# Nanobody swaps against an Acinetobacter tetratricopeptide repeat protein

The target was a tetratricopeptide repeat protein from Acinetobacter.

Target sequence: ITLVQLDQSEKAVQVYDELISQFKDSKIEEIQGILAKAYFNNGVALGDLDQSEKAVQVYAEFISQFKDSKNEEIQDAITRATKKIARNKL

Starting nanobody, numbered sequentially along the chain: QVQLVQSGGGLVQAGGSLRLSCAASVRISSLPDIGWYRQAPGKQRELVADISRNGVTLYADSGKGRFTISRDNAKNTVYLQMNRLKPEDTAVYYCHAEPGEYSFPLAWGQGTQVTVSS

Here is the predicted structure of the unmutated complex.
């Protein structure tokens, strides 16, 4: 992994953290979809930075917050996050 | 858009074997991962097995030692071999794939019923 790729992942985490912080309490359906993608992509970016423990934490927070959502895209993101957590235990 | 077409499944006696197949509309070697979930009536969907682009497999404890995931890149097909089947393996089995690391939505197969009689 290059220094440019690491810098982009760090900037991505910062963007996703700010997005989550700004909208985490929104009940607007469309914003919740955006939040779900931000949580998932934050976990991926943290994994790219070799911050696997933090990535698992982000995925777990996402699942906990959205587990009862009826939105199919959110449930798909939960499915992906659950698998990421399982792969980190390997 | 990735399309997944499943085949296999059906009714078997406990102790028997089945092989599930899932054919993809794109090169499966380009997908971050591809694998299988299952859902029994009244239960949450759960992971069964998954294989990454690099060939790293992941198995849920419920089928570990009995289930084997494999892929044939030339046929764009992933397989789930299920041996020593138990009644608790009864479920609808879904093939799924991630279309890309940051891409949404997930691709899901149509589902296939597996019924294991005691």

All structures and outcomes here were computed, by predicting each complex and scoring its interface, rather than measured.

## Step 1: P105R and L106I

In the binder's CDR3, P105 only grazed the target's D76, while L106 packed against the target's D76, T79 and R80. The variant scored above the starting design and became the parent, the best design so far and the base for further swaps.

R105 formed a salt bridge with the target's E73. I106 kept leucine's contacts and added a backbone hydrogen bond to D76, and the binder's F104 gained packing on the target's A36, E73 and I74. The loop probably sat more snugly, though neither swap could be credited alone.

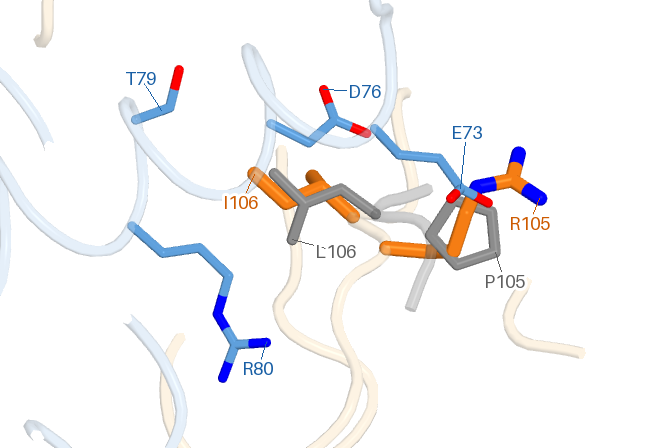
L106I and P105R beside the target's E73, D76, T79 and R80, with old side chains gray, new ones orange and target residues blue. Throughout, dashed lines are the polar contacts of just the one model drawn; some don't hold up in repeat predictions, and the text doesn't count them.

## Step 2: S52F and S103P

S52 in CDR2 brushed the target's R87, and S103 in CDR3 made a backbone hydrogen bond to the target's R80. This pair scored far below the parent and was dropped.

The prediction found no reliable placement for the binder. Proline restricts the backbone and lacks an amide hydrogen, so it may have distorted CDR3, but the bulky phenylalanine could also have been responsible.

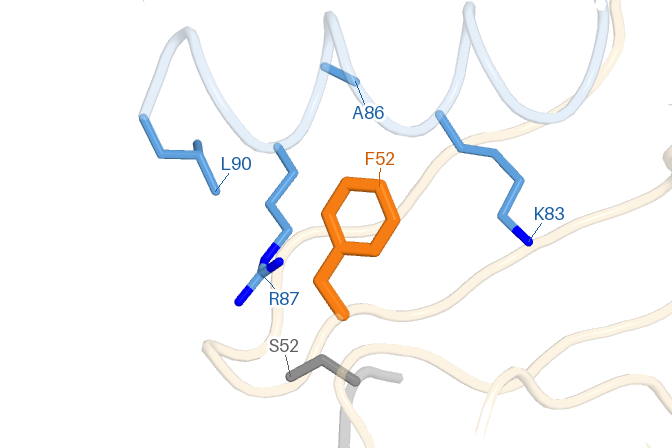
S52F with the target's K83, A86, R87 and L90.

## Step 3: Y102F and S103D

Y102 in CDR3 lay against the target's N41 and V44 and hydrogen-bonded to its D48, while S103 had its backbone bond to R80. The result scored about level with the parent, which stayed.

Phenylalanine kept the packing but had no hydroxyl for D48. D103 preserved the backbone bond, and the binder's R105 traded its E73 salt bridge for a backbone bond to R80. Gains and losses may have cancelled.

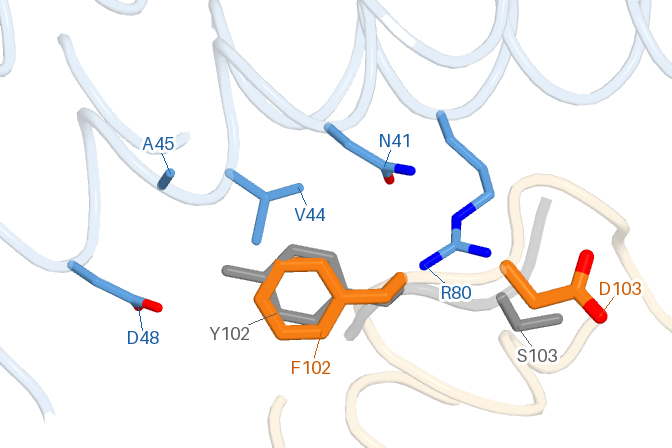
Y102F and S103D near the target's N41, V44, A45, D48 and R80.

## Step 4: V56H and I106M

V56 in CDR2 made a backbone hydrogen bond to the target's R87. I106 made one to the target's D76 and packed on D76, T79 and R80. Together the swaps scored below the parent and were discarded.

Both new residues kept those contacts, but the binder's L58 lost its packing on the target's L90. That small change did little to explain the decline.

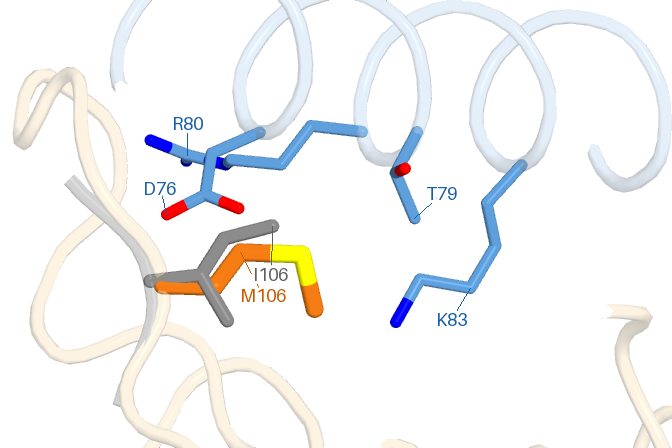
I106M against the target's D76, T79, R80 and K83.

## Step 5: V56I and I106L

These swaps lengthened V56, bonded to the target's R87, and restored leucine at 106, against the target's D76, T79 and R80. The variant scored below the parent and was set aside.

Unchanged contacts left the result unexplained. Valine and isoleucine may simply have fitted their sites better than their close relatives did.

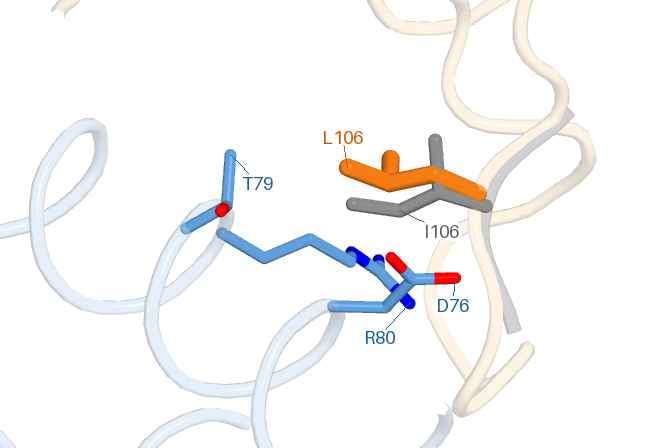
I106L beside the target's D76, T79 and R80.

## Step 6: E98D and R105F

E98 in CDR3 packed on the target's R80 and formed salt bridges with both R80 and K83, while R105 paired with the target's E73. The parent stayed, as this design scored below it.

D98, one carbon shorter, reached only R80, and F105 touched E73 without a charge to offer. The binder's D33 also lost packing on K83 and a salt bridge to R87. The thinner charge network was a likely cause.

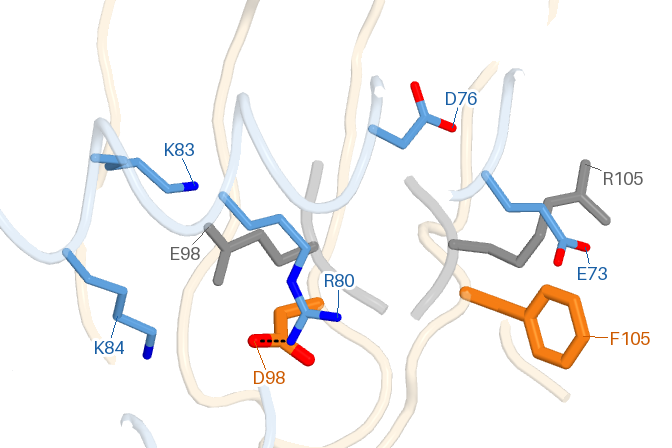
E98D and R105F with the target's E73, D76, R80, K83 and K84.

## Step 7: F104M

F104 in CDR3 nestled among the target's A36, K37, F40, E73, I74 and A77. With methionine there, the design scored above the parent and replaced it.

M104 kept all of that packing and added a hydrogen bond between its backbone and that of A77. The binder's R105 also gained a backbone bond to R80. A flexible nonpolar chain probably suited this largely hydrophobic site better than a rigid ring, letting the loop settle against the helices.

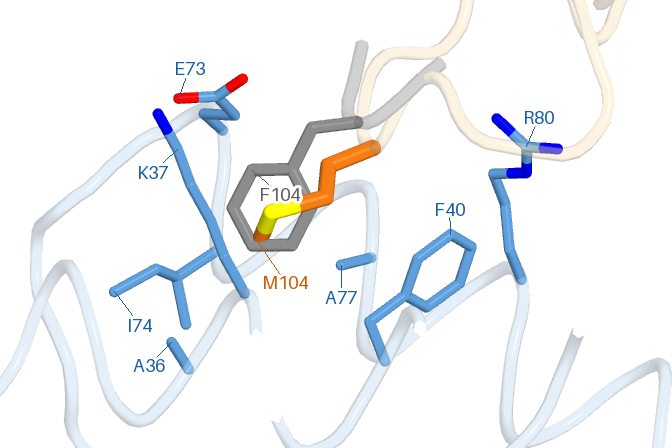
F104M among the target's A36, K37, F40, E73, I74, A77 and R80.

## Step 8: T57L and E101P

T57 in CDR2 made glancing contact with the target's R87 and L90. E101 in CDR3 had a backbone bond to the target's R80 and a salt bridge with its K84. The pair scored much the same as the parent and was not kept.

L57 remained peripheral, P101 lost both bonds, and the binder's D33 lost its R87 salt bridge. That so little followed suggested these interactions were dispensable.

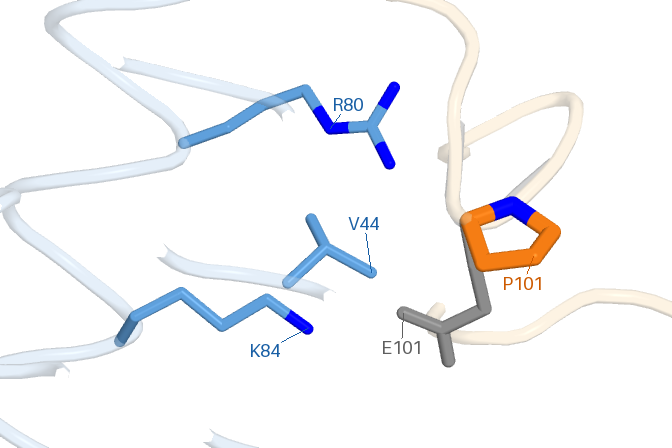
E101P near the target's V44, R80 and K84.

## Step 9: D50I and L58F

In CDR2, D50 formed salt bridges with the target's K83 and R87, and L58 packed on those two and L90. This combination scored below the parent and was rejected.

I50 touched both basic residues but could not balance their charge, and F58 retained only L90. The binder's H96 gained packing on K83, but V56 lost its bond to R87, and E101 lost K84 and came near the like-charged D48 of the target. Removing an acid from this positive patch plausibly contributed.

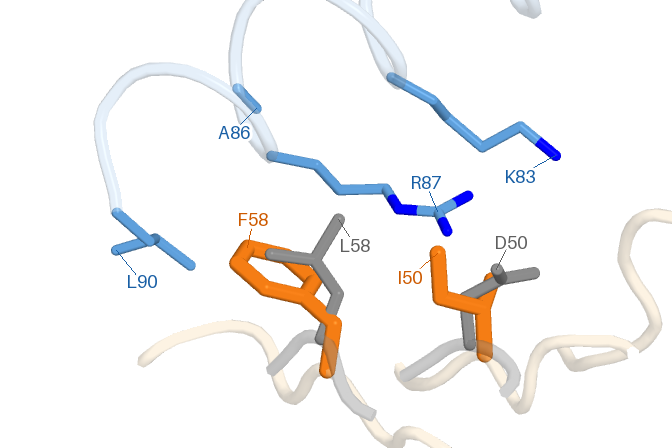
L58F and D50I beside the target's K83, A86, R87 and L90.

## Step 10: I51L and R105I

I51 in CDR2 scarcely met the target's R87, while R105 packed on the target's E73 and had a backbone bond to R80. The variant scored on a par with the parent, which was retained.

L51 stayed marginal and I105 kept both contacts, though the binder's L58 lost packing on K83. A positive charge at 105 therefore seemed optional in this parent.

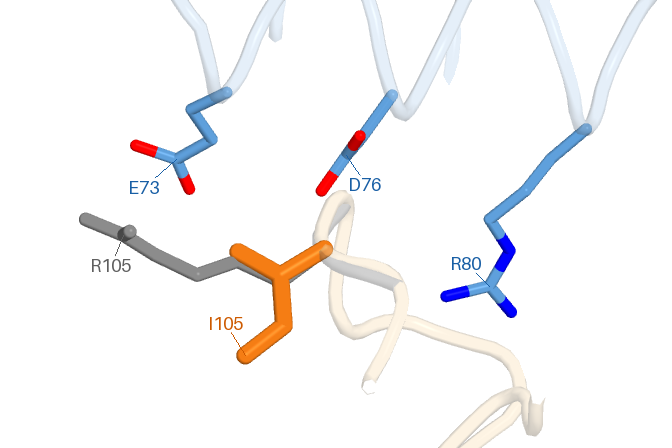
R105I with the target's E73, D76 and R80.

## Step 11: S103M and I106H

S103 and I106 held backbone bonds to the target's R80 and D76 respectively, with I106 also packing on D76, T79 and R80. The design scored far below the parent and was abandoned.

Both bonds vanished. M103 leaned on the target's K37, and H106 lost T79. The binder's M104 lost F40 and E73, and its D33 lost packing on K83. CDR3 had apparently shifted out of its seat, through either swap or both.

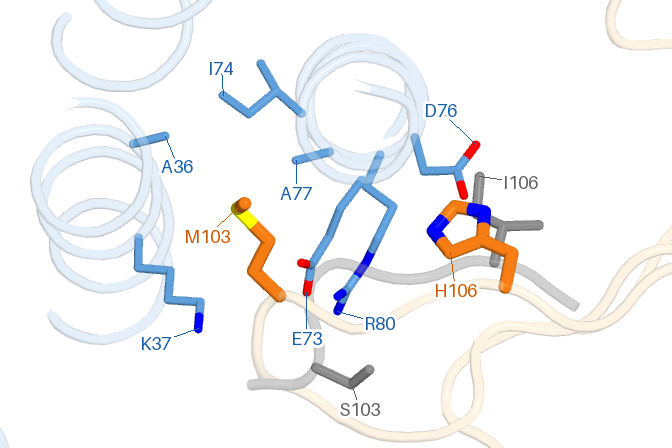
I106H and S103M with the target's A36, K37, E73, I74, D76, A77 and R80.

## Step 12: E98R

This swap reversed the charge of the glutamate that bridged the target's R80 and K83. It scored far below the parent and was not carried forward.

R98 still packed on R80, but now put a positive charge close to the target's R80 and K84. The binder's D33 again lost packing on K83 and its R87 salt bridge. Turning attraction into repulsion most likely drove the fall.

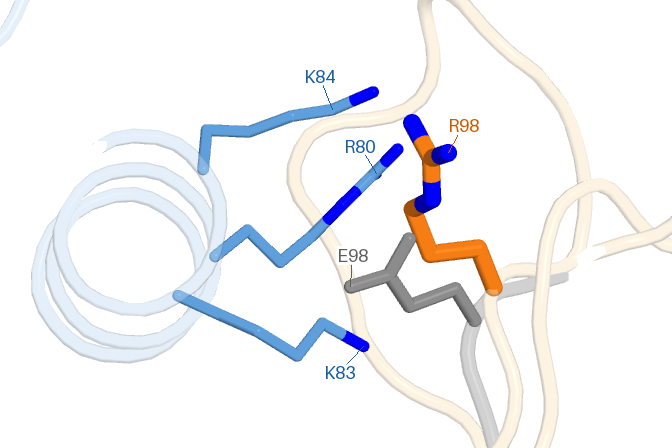
E98R facing the target's R80, K83 and K84.

## Step 13: D33S and Y102R

D33 in CDR1 packed on the target's K83 and formed salt bridges with K83 and R87. Y102 rested on the target's N41 and V44 and hydrogen-bonded to D48. Scoring above the parent, this variant took its place.

R102 kept V44 and made a salt bridge with D48, while S33 hydrogen-bonded to K83. The binder's E101 lost its backbone bond to R80. The new charge pair may have outweighed the losses, with the binder's D50 and E98 still serving the basic patch, but the swaps were not tested separately.

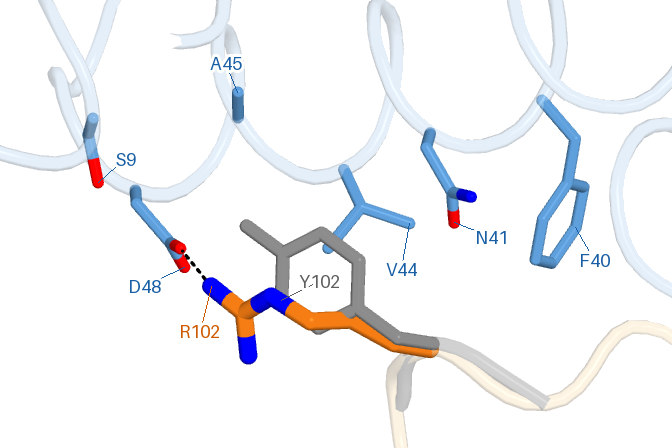
Y102R near the target's S9, F40, N41, V44, A45 and D48.

## Step 14: L58W and I106K

L58 packed on the target's K83 and R87, and I106 sat against its D76, T79 and R80. The pair scored far below the parent and was dropped.

No dependable binding arrangement emerged. Tryptophan may have been too large, or lysine unwelcome beside R80.

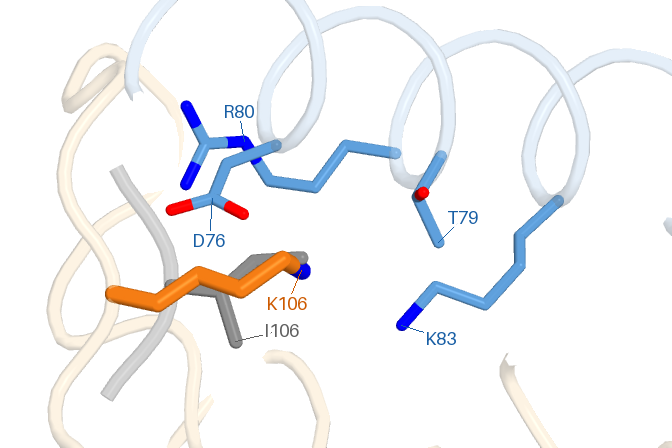
I106K with the target's D76, T79, R80 and K83.

## Step 15: D50E and E98Y

D50 bridged the target's K83 and R87, and E98 bridged its R80 and K83. Changing both gave a design that scored far below the parent, which stood.

E50 kept its salt bridges, but Y98 offered only packing and a hydrogen bond to K83. The binder's S33 and V56 lost their hydrogen bonds, and M104 lost the target's I74. The missing charge at 98 was a likely factor, though the longer acid at 50 may have added strain.

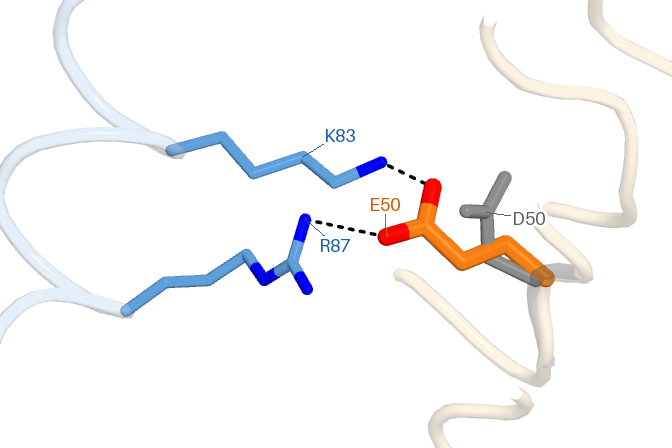
D50E beside the target's K83 and R87, with the old binder laid onto the new pose.

## Step 16: D50E and R102A

D50, paired with the target's K83 and R87, was again lengthened. R102, which packed on the target's V44 and bridged to D48, was cut back. This variant scored far below the parent and was discarded.

A102 was too short to do more than brush the target's F40 and N41. E50 kept its bridges, yet the binder's V56 again lost its bond to R87, and L58 lost packing there. The repeat hinted that glutamate displaced CDR2, on top of the loss at 102.

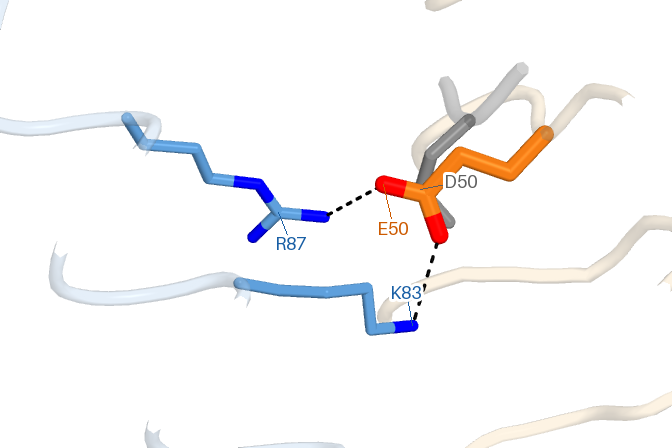
D50E with the target's K83 and R87.

## Step 17: S52K and S103R

S52 lay at the fringe of the target's R87, and S103 had its backbone bond to R80. The design scored about even with the parent and did not replace it.

K52 packed on R87 and R103 kept the bond. The binder's E101 regained its R80 bond and W108 gained packing on T79, while M104 lost A36. Position 103 probably accepted either charge because it bonded through its backbone.

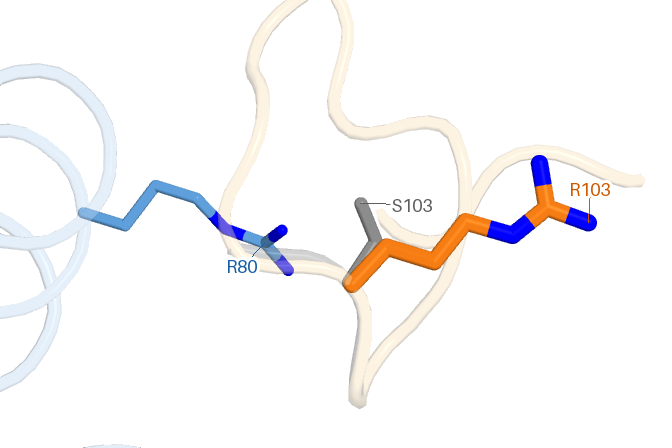
S103R next to the target's R80.

## Step 18: M104R

M104 packed among the target's A36, K37, F40, E73, I74 and A77 and shared a backbone bond with A77. Arginine scored far below the parent, and methionine stayed.

The binder could no longer be placed with confidence. A site that accepted phenylalanine and methionine probably could not accommodate a buried charge.

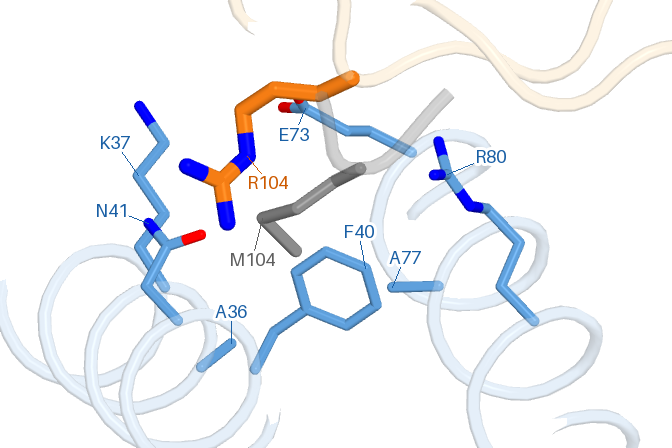
M104R among the target's A36, K37, F40, N41, E73, A77 and R80, with the variant laid onto the earlier design's pose.

## The final design and what the target wanted

The best design came from step 13 and carried D33S, Y102R, F104M, P105R and L106I. It scored far above the start, with a moderately confident predicted interface.

Final sequence: QVQLVQSGGGLVQAGGSLRLSCAASVRISSLPSIGWYRQAPGKQRELVADISRNGVTLYADSGKGRFTISRDNAKNTVYLQMNRLKPEDTAVYYCHAEPGERSMRIAWGQGTQVTVSS

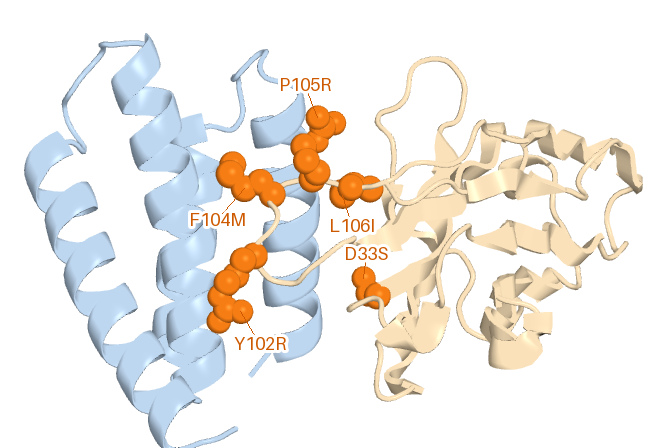
The final complex, with the target pale blue, the binder pale orange and side chains differing from the start as orange spheres.

The predictions favored a CDR3 seated closely against the target's helices. Binder position 104 needed a nonpolar side chain in the site around the target's F40, I74 and A77, with methionine preferred to phenylalanine. Isoleucine was favored at 106, against the target's D76, T79 and R80, although every alternative came with a second swap. A long side chain suited 102, with arginine in the best design reaching across the target's V44 to D48.

The target's basic R80, K83 and R87 called for acids of suitable length, glutamate at binder position 98 and aspartate at 50. The binder's V56 and L58 supported that patch, and serine sufficed at 33. Positions 51, 52, 57, 101, 103 and 105 each tolerated some change.

The clearest things to avoid, each shown by a lone swap, were arginine at 98 and at 104. With less certainty, the predictions also disfavored large rings at 58, alanine at 102, and changes that disturbed the backbone bonds at 103 and 106.